# A minibinder's interface with a PadR family regulator

The target was a PadR family transcriptional regulator from the TACK group.

Target sequence: MSNLKGLPKNTLKYAAGYSPNDIRTRVVKSFLDILILIELKKQHQLSGYDITTFLNEQFGKIISPGTVYATLKSMKNNELLDGNIQDKKTVYTLSSKGQETVSIMMIDFHEQMALFSQKFLTL

Starting binder: DEEEEEEEIEEFFEAMAAILEIGMPMVRFKVEEGFKELKELYEEIDKLAAEYRKIAAGPDPTLEEVREALLKYNEKADEAFSVIFENQ

Here is the predicted structure of the unmutated complex.
């Protein structure tokens, strides 16, 4: 219950702003870094367009390209990714830090999911 | 008051469905890395995640039905992540 209270309750009361995907979109946005790391581990090299396409295929068009590029910039600043220019586009690869971090972040996600669901399962 | 409580429960169901969607690529990634035993676990987890979504999005889901579906998913997901963790 308390974890859901971090989402705006008033979204449904906002007459012009009703969005049936608002909660799902917020959840997916919260885990974009993990999702991008995993896909880069699989594919080795992806452009921002490739990453946006992957997310659209996986979840539908709920994450704007601007959000994807902001996430990539943040991940690069945190040294999880390397960026190189190829064919007039930036392509991304996992850095050494990114390679080492993938499994740790997957375990952390599973542990946090278990904690989140535990409150619900014990109601 | 009752209407507000129902909206909070529905929001929780949606959040959990999204969380399950995020977990599936993680297990699939490890299957693709060649963990044969994870392939069967992935298929079971995928079915359990689909069952959760069907119950949560279906007509008049009860709290008990959703809890049971989530518990089944969590037990199999925990099994898969235990295998993943042991082979790090």
């Amino acid at each position: 219950m308390s974890n859901l209270k971090g989402l705006p309750k008033n979204t449904l009361k906002y007459a012009a702003g009703y969005s049936p995907n608002d909660i799902r979109t917020r959840v997916v946005k919260s885990f974009l870094d993990i999702l991008i790391l995993i896909e880069l581990k699989k594919q080795h090299q992806l452009s921002g367009y490739d990453i946006t396409t992957f997310l659209n295929e996986q979840f539908g068009k709920i994450i704007s390209p601007g959000t994807v590029y902001a996430t990539l910039k943040s991940m690069k600043n945190n040294e999880l990714l390397d960026g190189n220019i190829q064919d007039k586009k930036t392509v991304y690869t996992l850095s050494s830090k990114g390679q080492e971090t993938v499994s740790i972040m997957m375990i952390d996600f599973h542990e946090q999911m278990a904690l989140f669901s535990q409150k619900f399962l014990t109601l | 008051d009752e209407e507000e409580e129902e909206e909070e429960i529905e929001e929780f169901f949606e959040a959990m469905a999204a969380i399950l969607e995020i977990g599936m690529p993680m297990v699939r990634f490890k299957v693709e890395e060649g963990f044969k035993e994870l392939k069967e676990l992935y298929e079971e987890i995928d079915k359990l995640a689909a069952e959760y979504r069907k119950i949560a999005a279906g007509p008049d889901p009860t709290l008990e039905e959703v809890r049971e579906a989530l518990l089944k998913y969590n037990e199999k997901a925990d099994e898969a992540f235990s295998v993943i963790f042991e082979n790090q």

Every structure and binding outcome here was computed, and none was measured.

## The binder's acidic N-terminus and third helix

The first trial changed binder Glu7, which lay against target Leu12, to Ser. Of the two designs, the original was the better predicted binder and remained the incumbent. The variant could not be placed reliably on the target, so lost contact with Leu12 is only a possible cause.

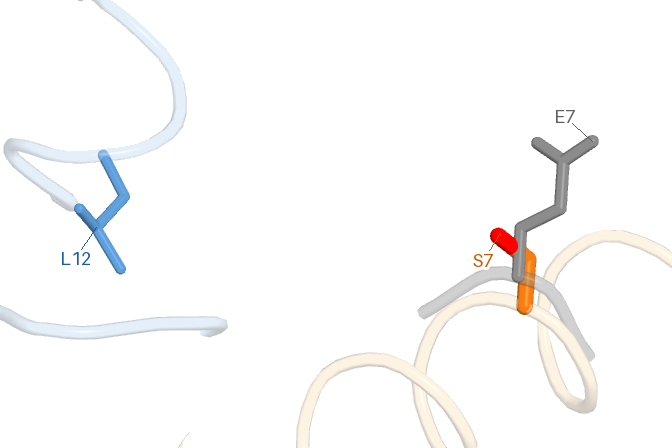
Glu7 to Ser near target Leu12, with the old side chain gray, the new one orange and the target's residues blue. Here and below, any dashes link polar atoms that lie close in one sampled model; the discussion ignores those that don't recur across predictions.

Next door, binder Glu8, which had no consistent target partner, became Thr. The modelled interaction was essentially unaffected, and the incumbent stayed. Thr8 found no partner either, which probably explains the indifference.

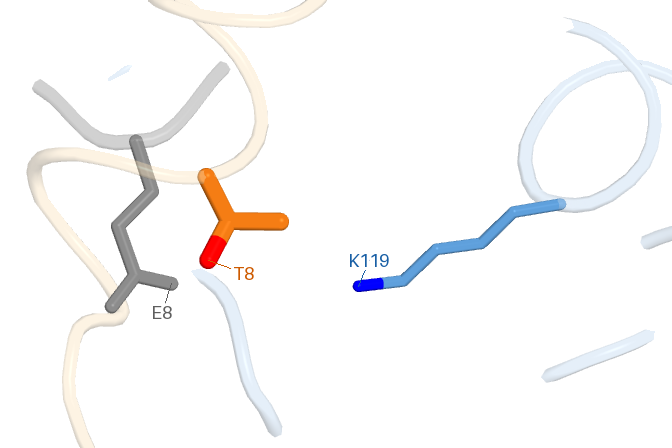
Glu8 to Thr near target Lys119, with the old binder laid onto the new pose.

On the third helix, binder Arg67 was changed to Asp. The arginine had rested against target Phe120, Leu121 and Leu123, hydrogen bonding to the backbone of Phe120 and Leu123. Afterward, the binder was predicted to hold on more loosely, so Arg67 stayed. No trustworthy pose emerged, but a short carboxylate presumably could not replace a long hydrogen-bond donor.

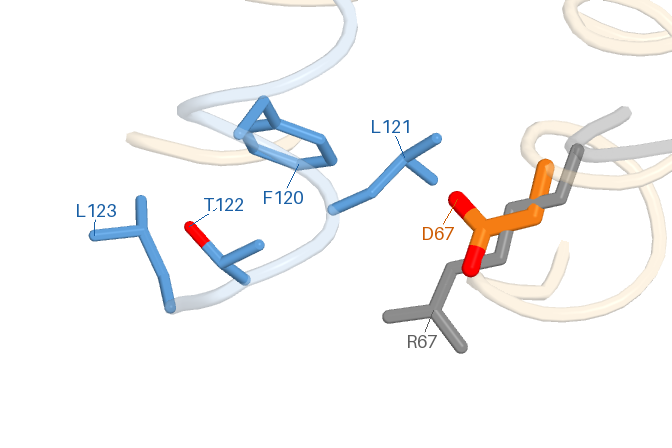
Arg67 to Asp beside target Phe120, Leu121, Thr122 and Leu123.

Farther along, binder Phe85, which touched target Ile107, became Glu. The mutation was a predicted gain for binding and was carried forward. Glu85 still touched Ile107, though near the like charge of target Glu111, while the binder's first helix gained contacts with target Pro20, Met106 and Ser117. The local contacts do not explain the gain.

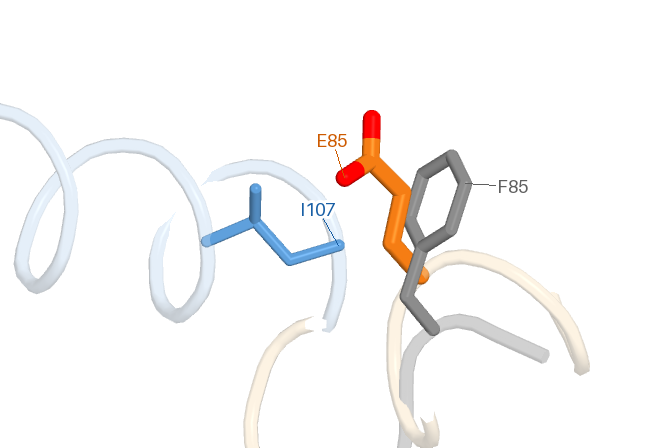
Phe85 to Glu against target Ile107.

Binder Arg67, now lying against target Phe120 and Leu123 and bonding to the backbone of Leu121 and Leu123, was next changed to Ile. The computed grip was looser than before, and the mutation was dropped. Ile67 reached only target Leu121. Like aspartate, it probably lacked the length and donor groups to engage the target's C-terminal backbone.

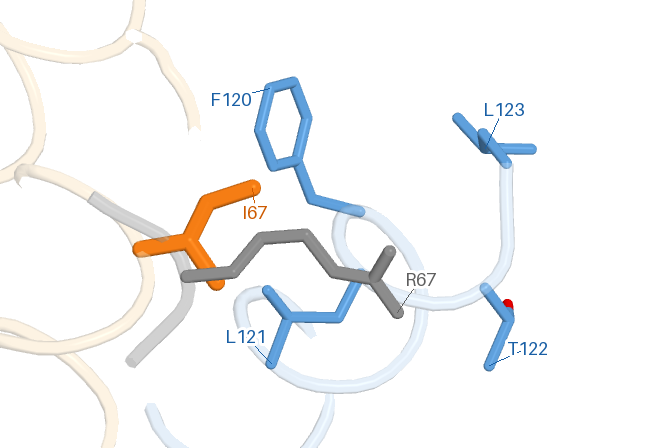
Arg67 to Ile beside target Phe120, Leu121, Thr122 and Leu123.

## Against the target's C-terminal helix

Binder Ile19, seated against target Phe109, Met113 and Phe116, became Met. The variant performed better in the prediction and became the incumbent. Met19 touched Met113 and Phe116, and binder Leu20 and Tyr73 also came against target Met113. An unbranched, flexible side chain may have let its neighbours settle closer.

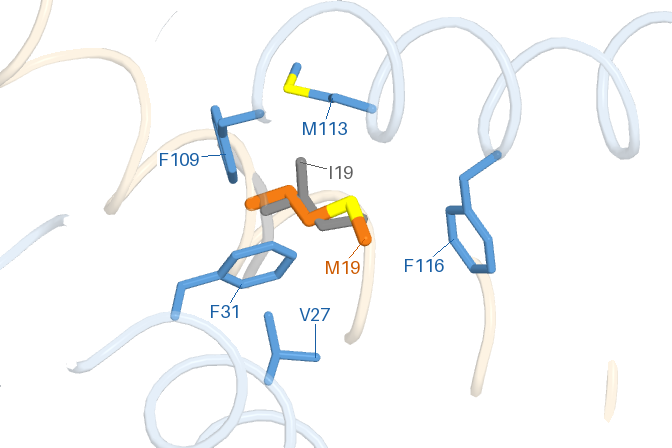
Ile19 to Met among target Val27, Phe31, Phe109, Met113 and Phe116.

Binder Leu70, in contact with target Ser117 and Phe120, was changed to Tyr. Between the two, the incumbent was the better predicted binder, so Leu70 stayed. Tyr70 added target Met113 and a hydrogen bond to Ser117, but binder Asn74 lost its own bond to that serine. The larger ring may have displaced a better-placed partner.

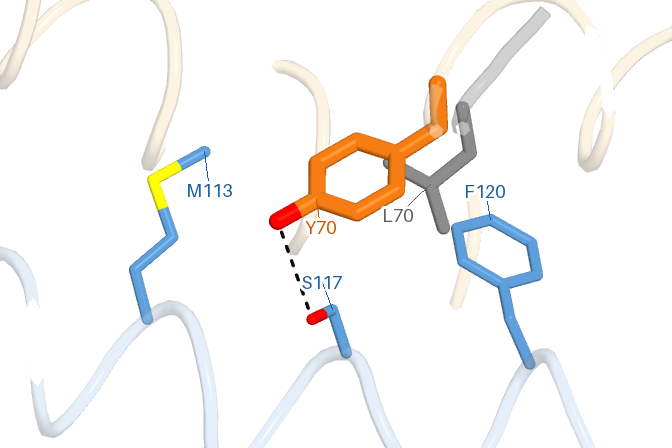
Leu70 to Tyr with target Met113, Ser117 and Phe120.

Binder Phe12, whose ring met target Phe116, Ser117 and Phe120, became Ala. The modelled interaction benefited greatly, and the mutation was kept. Ala12 still touched both phenylalanines, while binder Phe13 moved from target Phe120 to Leu121, binder Met16 also reached Leu121, and binder Pro25 met target Gln58. The ring had probably been crowding the helices apart.

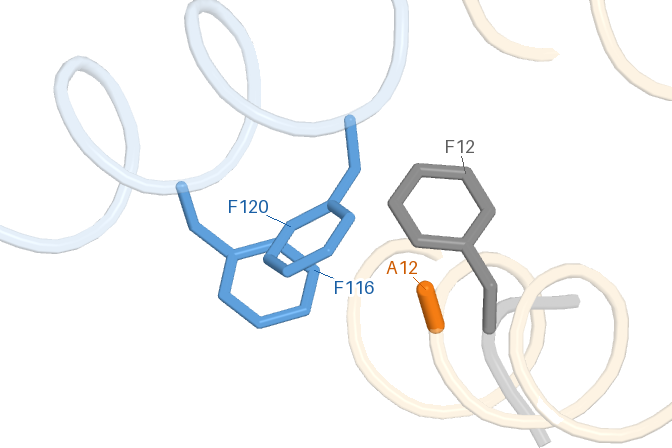
Phe12 to Ala against target Phe116 and Phe120, with the old binder laid onto the new pose.

Binder Leu71, which leaned on target Leu121, became Ile. The binder was expected to hold on about as tightly as the incumbent, which was retained. Ile71 touched target Phe120 as well as Leu121, suggesting that either aliphatic shape could serve.

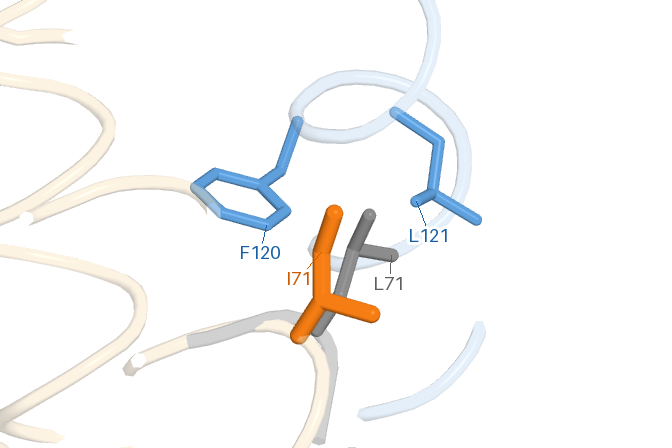
Leu71 to Ile beside target Phe120 and Leu121.

## Along the binder's first helix

Binder Ala18, facing target Arg24 and Val27, was changed to Ile. This was a large predicted loss for binding and was discarded. Ile18 added target Ile23, but the binder shifted, and its Phe13, Met16 and Pro25 lost the contacts gained with Ala12. There was apparently too little room for a branched side chain.

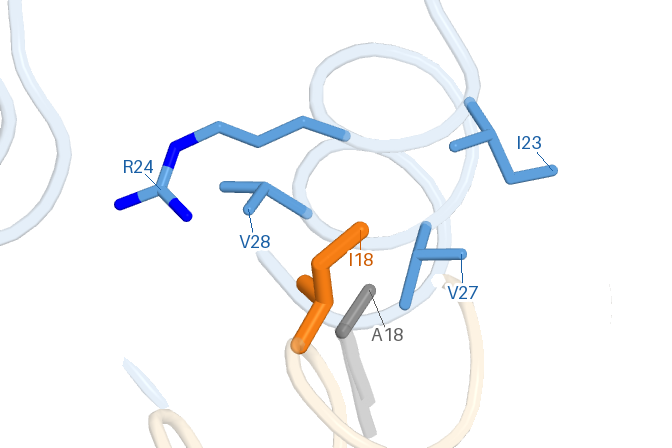
Ala18 to Ile among target Ile23, Arg24, Val27 and Val28.

Binder Pro25, which touched target Gln58, became Ile. The variant's modelled grip was looser than before, so proline stayed. Ile25 met target Leu35 and Phe59 instead, while binder Ile22 lost target Val27, and binder Phe13 and Met16 lost target Leu121. Proline often bends a helix, and that shape may have suited this surface.

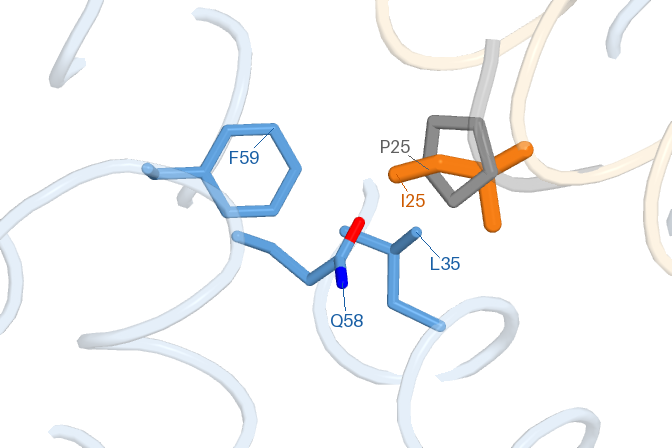
Pro25 to Ile near target Leu35, Gln58 and Phe59.

Binder Met16, lying across target Phe116, Ser117 and Leu121, became Leu. The variant's computed performance was on par with the incumbent's, and it was not adopted. Leu16 kept the same partners, so a hydrophobic residue of similar size seemed sufficient.

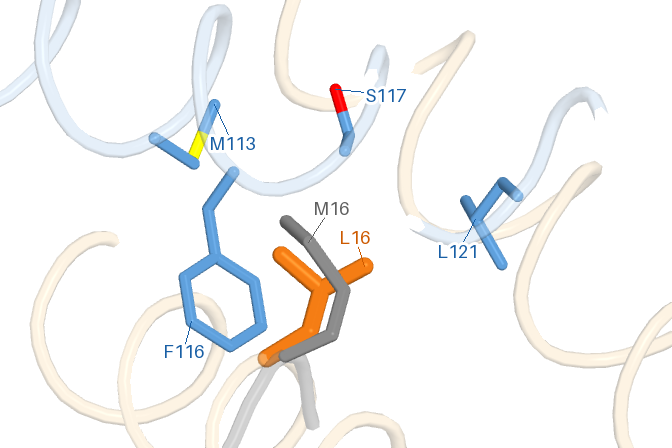
Met16 to Leu with target Met113, Phe116, Ser117 and Leu121.

Binder Ala12, against target Phe116 and Phe120, was then changed to Val. Of the two, the incumbent was by far the better predicted binder and kept its place. Val12 touched the same rings, but the contacts of binder Phe13 and Met16 with target Leu121, and of binder Pro25 with target Gln58, disappeared. Both valine and phenylalanine seem to have been too bulky here.

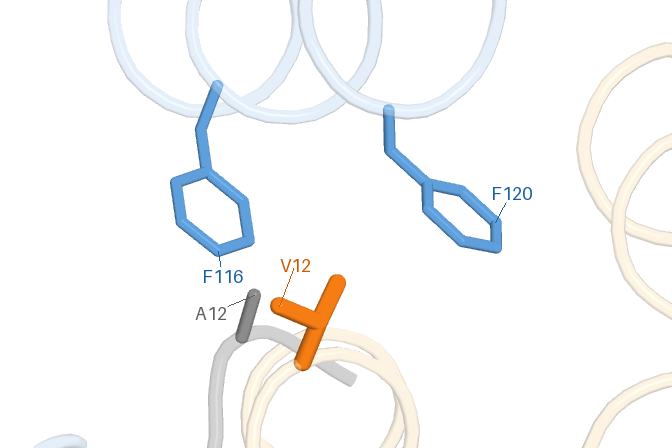
Ala12 to Val against target Phe116 and Phe120.

Binder Lys30, which rested on target Met106, became Arg. The predicted interaction suffered badly, and lysine stayed. Arg30 still touched Met106, but binder Arg28 lost its hydrogen bond to target Gln58, and binder Phe13 and Met16 left target Leu121. The broader guanidinium group may have unsettled the helix, although its own contacts do not explain so large an effect.

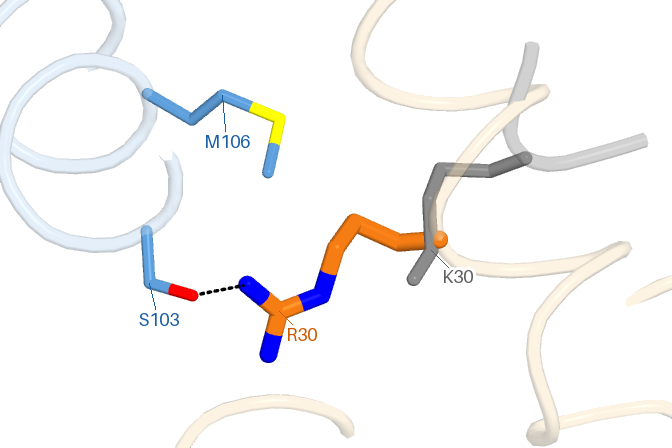
Lys30 to Arg near target Ser103 and Met106.

Binder Phe13, in contact with target Leu121, became Trp. The binder was predicted to hold on about as tightly as before, and the incumbent stood. Trp13 kept Leu121, lay against target Phe120 and hydrogen bonded to its backbone. The cost of removing water from those polar groups may have offset the new bond.

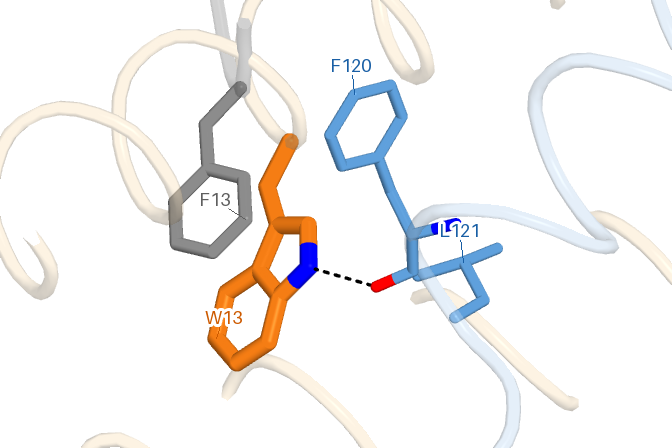
Phe13 to Trp beside target Phe120 and Leu121.

## Polar contacts beside the core

Binder Arg28, which hydrogen bonded to target Gln58 and sat near the like charge of target Lys42, became Glu. The mutation was neutral for predicted binding and was not kept. Glu28 only grazed Lys42, so relief from repulsion may simply have balanced the lost bond.

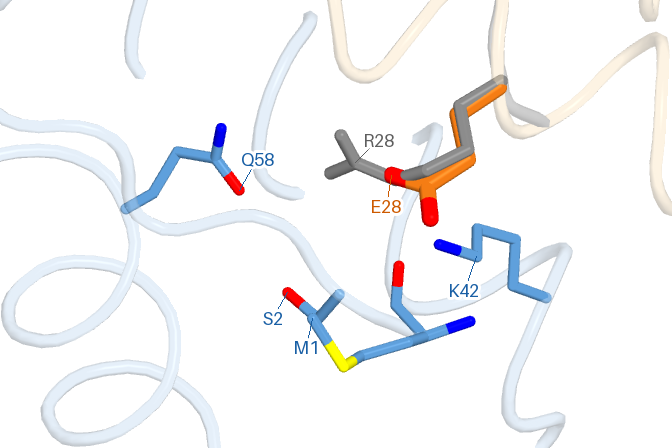
Arg28 to Glu with target Met1, Ser2, Lys42 and Gln58.

Binder Asn74, which hydrogen bonded to target Ser117 and touched target Leu121, became Gln. The computed grip was no tighter or looser, and asparagine stayed. Gln74 gave up Leu121 but lay against Ser117 and preserved the bond, suggesting that either amide could reach.

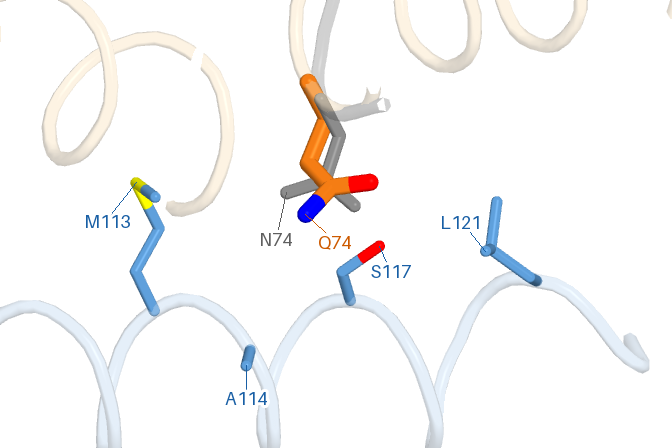
Asn74 to Gln among target Met113, Ala114, Ser117 and Leu121.

## The whole interface

The best design carried Phe85 to Glu, Ile19 to Met and Phe12 to Ala. Its interface was modelled with confidence, and it was predicted to bind far better than the starting design.

Final binder: DEEEEEEEIEEAFEAMAAMLEIGMPMVRFKVEEGFKELKELYEEIDKLAAEYRKIAAGPDPTLEEVREALLKYNEKADEAFSVIEENQ

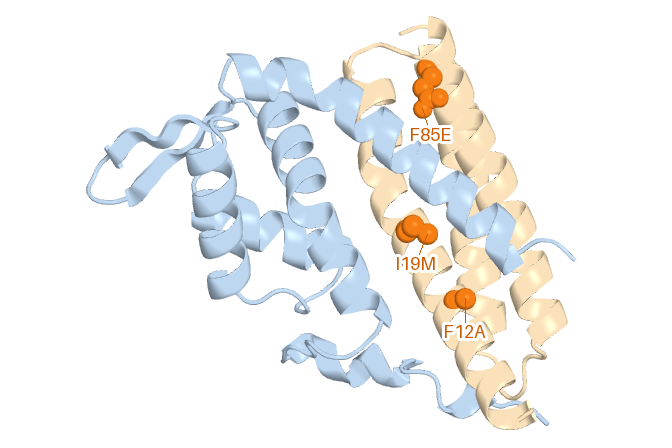
The final complex, with the target pale blue, the binder pale orange and the side chains that differ from the start as orange spheres.

The predictions favor a long helix seated closely on this target's hydrophobic surface. Binder Met19, Ile22, Met26 and Phe29 covered target Phe31, Ile34, Leu35, Ile38 and Phe109, although of these binder positions only 19 was varied, with methionine preferred to isoleucine. Binder positions 12 and 18 did best as alanine, while 13, 16 and 71 tolerated similar hydrophobic residues around target Leu121.

Around that core, the model placed salt bridges from binder Glu21 and Glu32 to target Arg24 and Lys42 respectively, and hydrogen bonds from binder Asp78 and Glu85 to target His110. Either amide served at binder position 74, opposite target Ser117.

The predictions also favor keeping binder Pro25, Lys30, Leu70 and Arg67, although Arg67 made no steady contact in the final model. Above all, they argue against added bulk at binder positions 12 and 18 and against arginine at 30, each of which came with lost contacts elsewhere along the helix.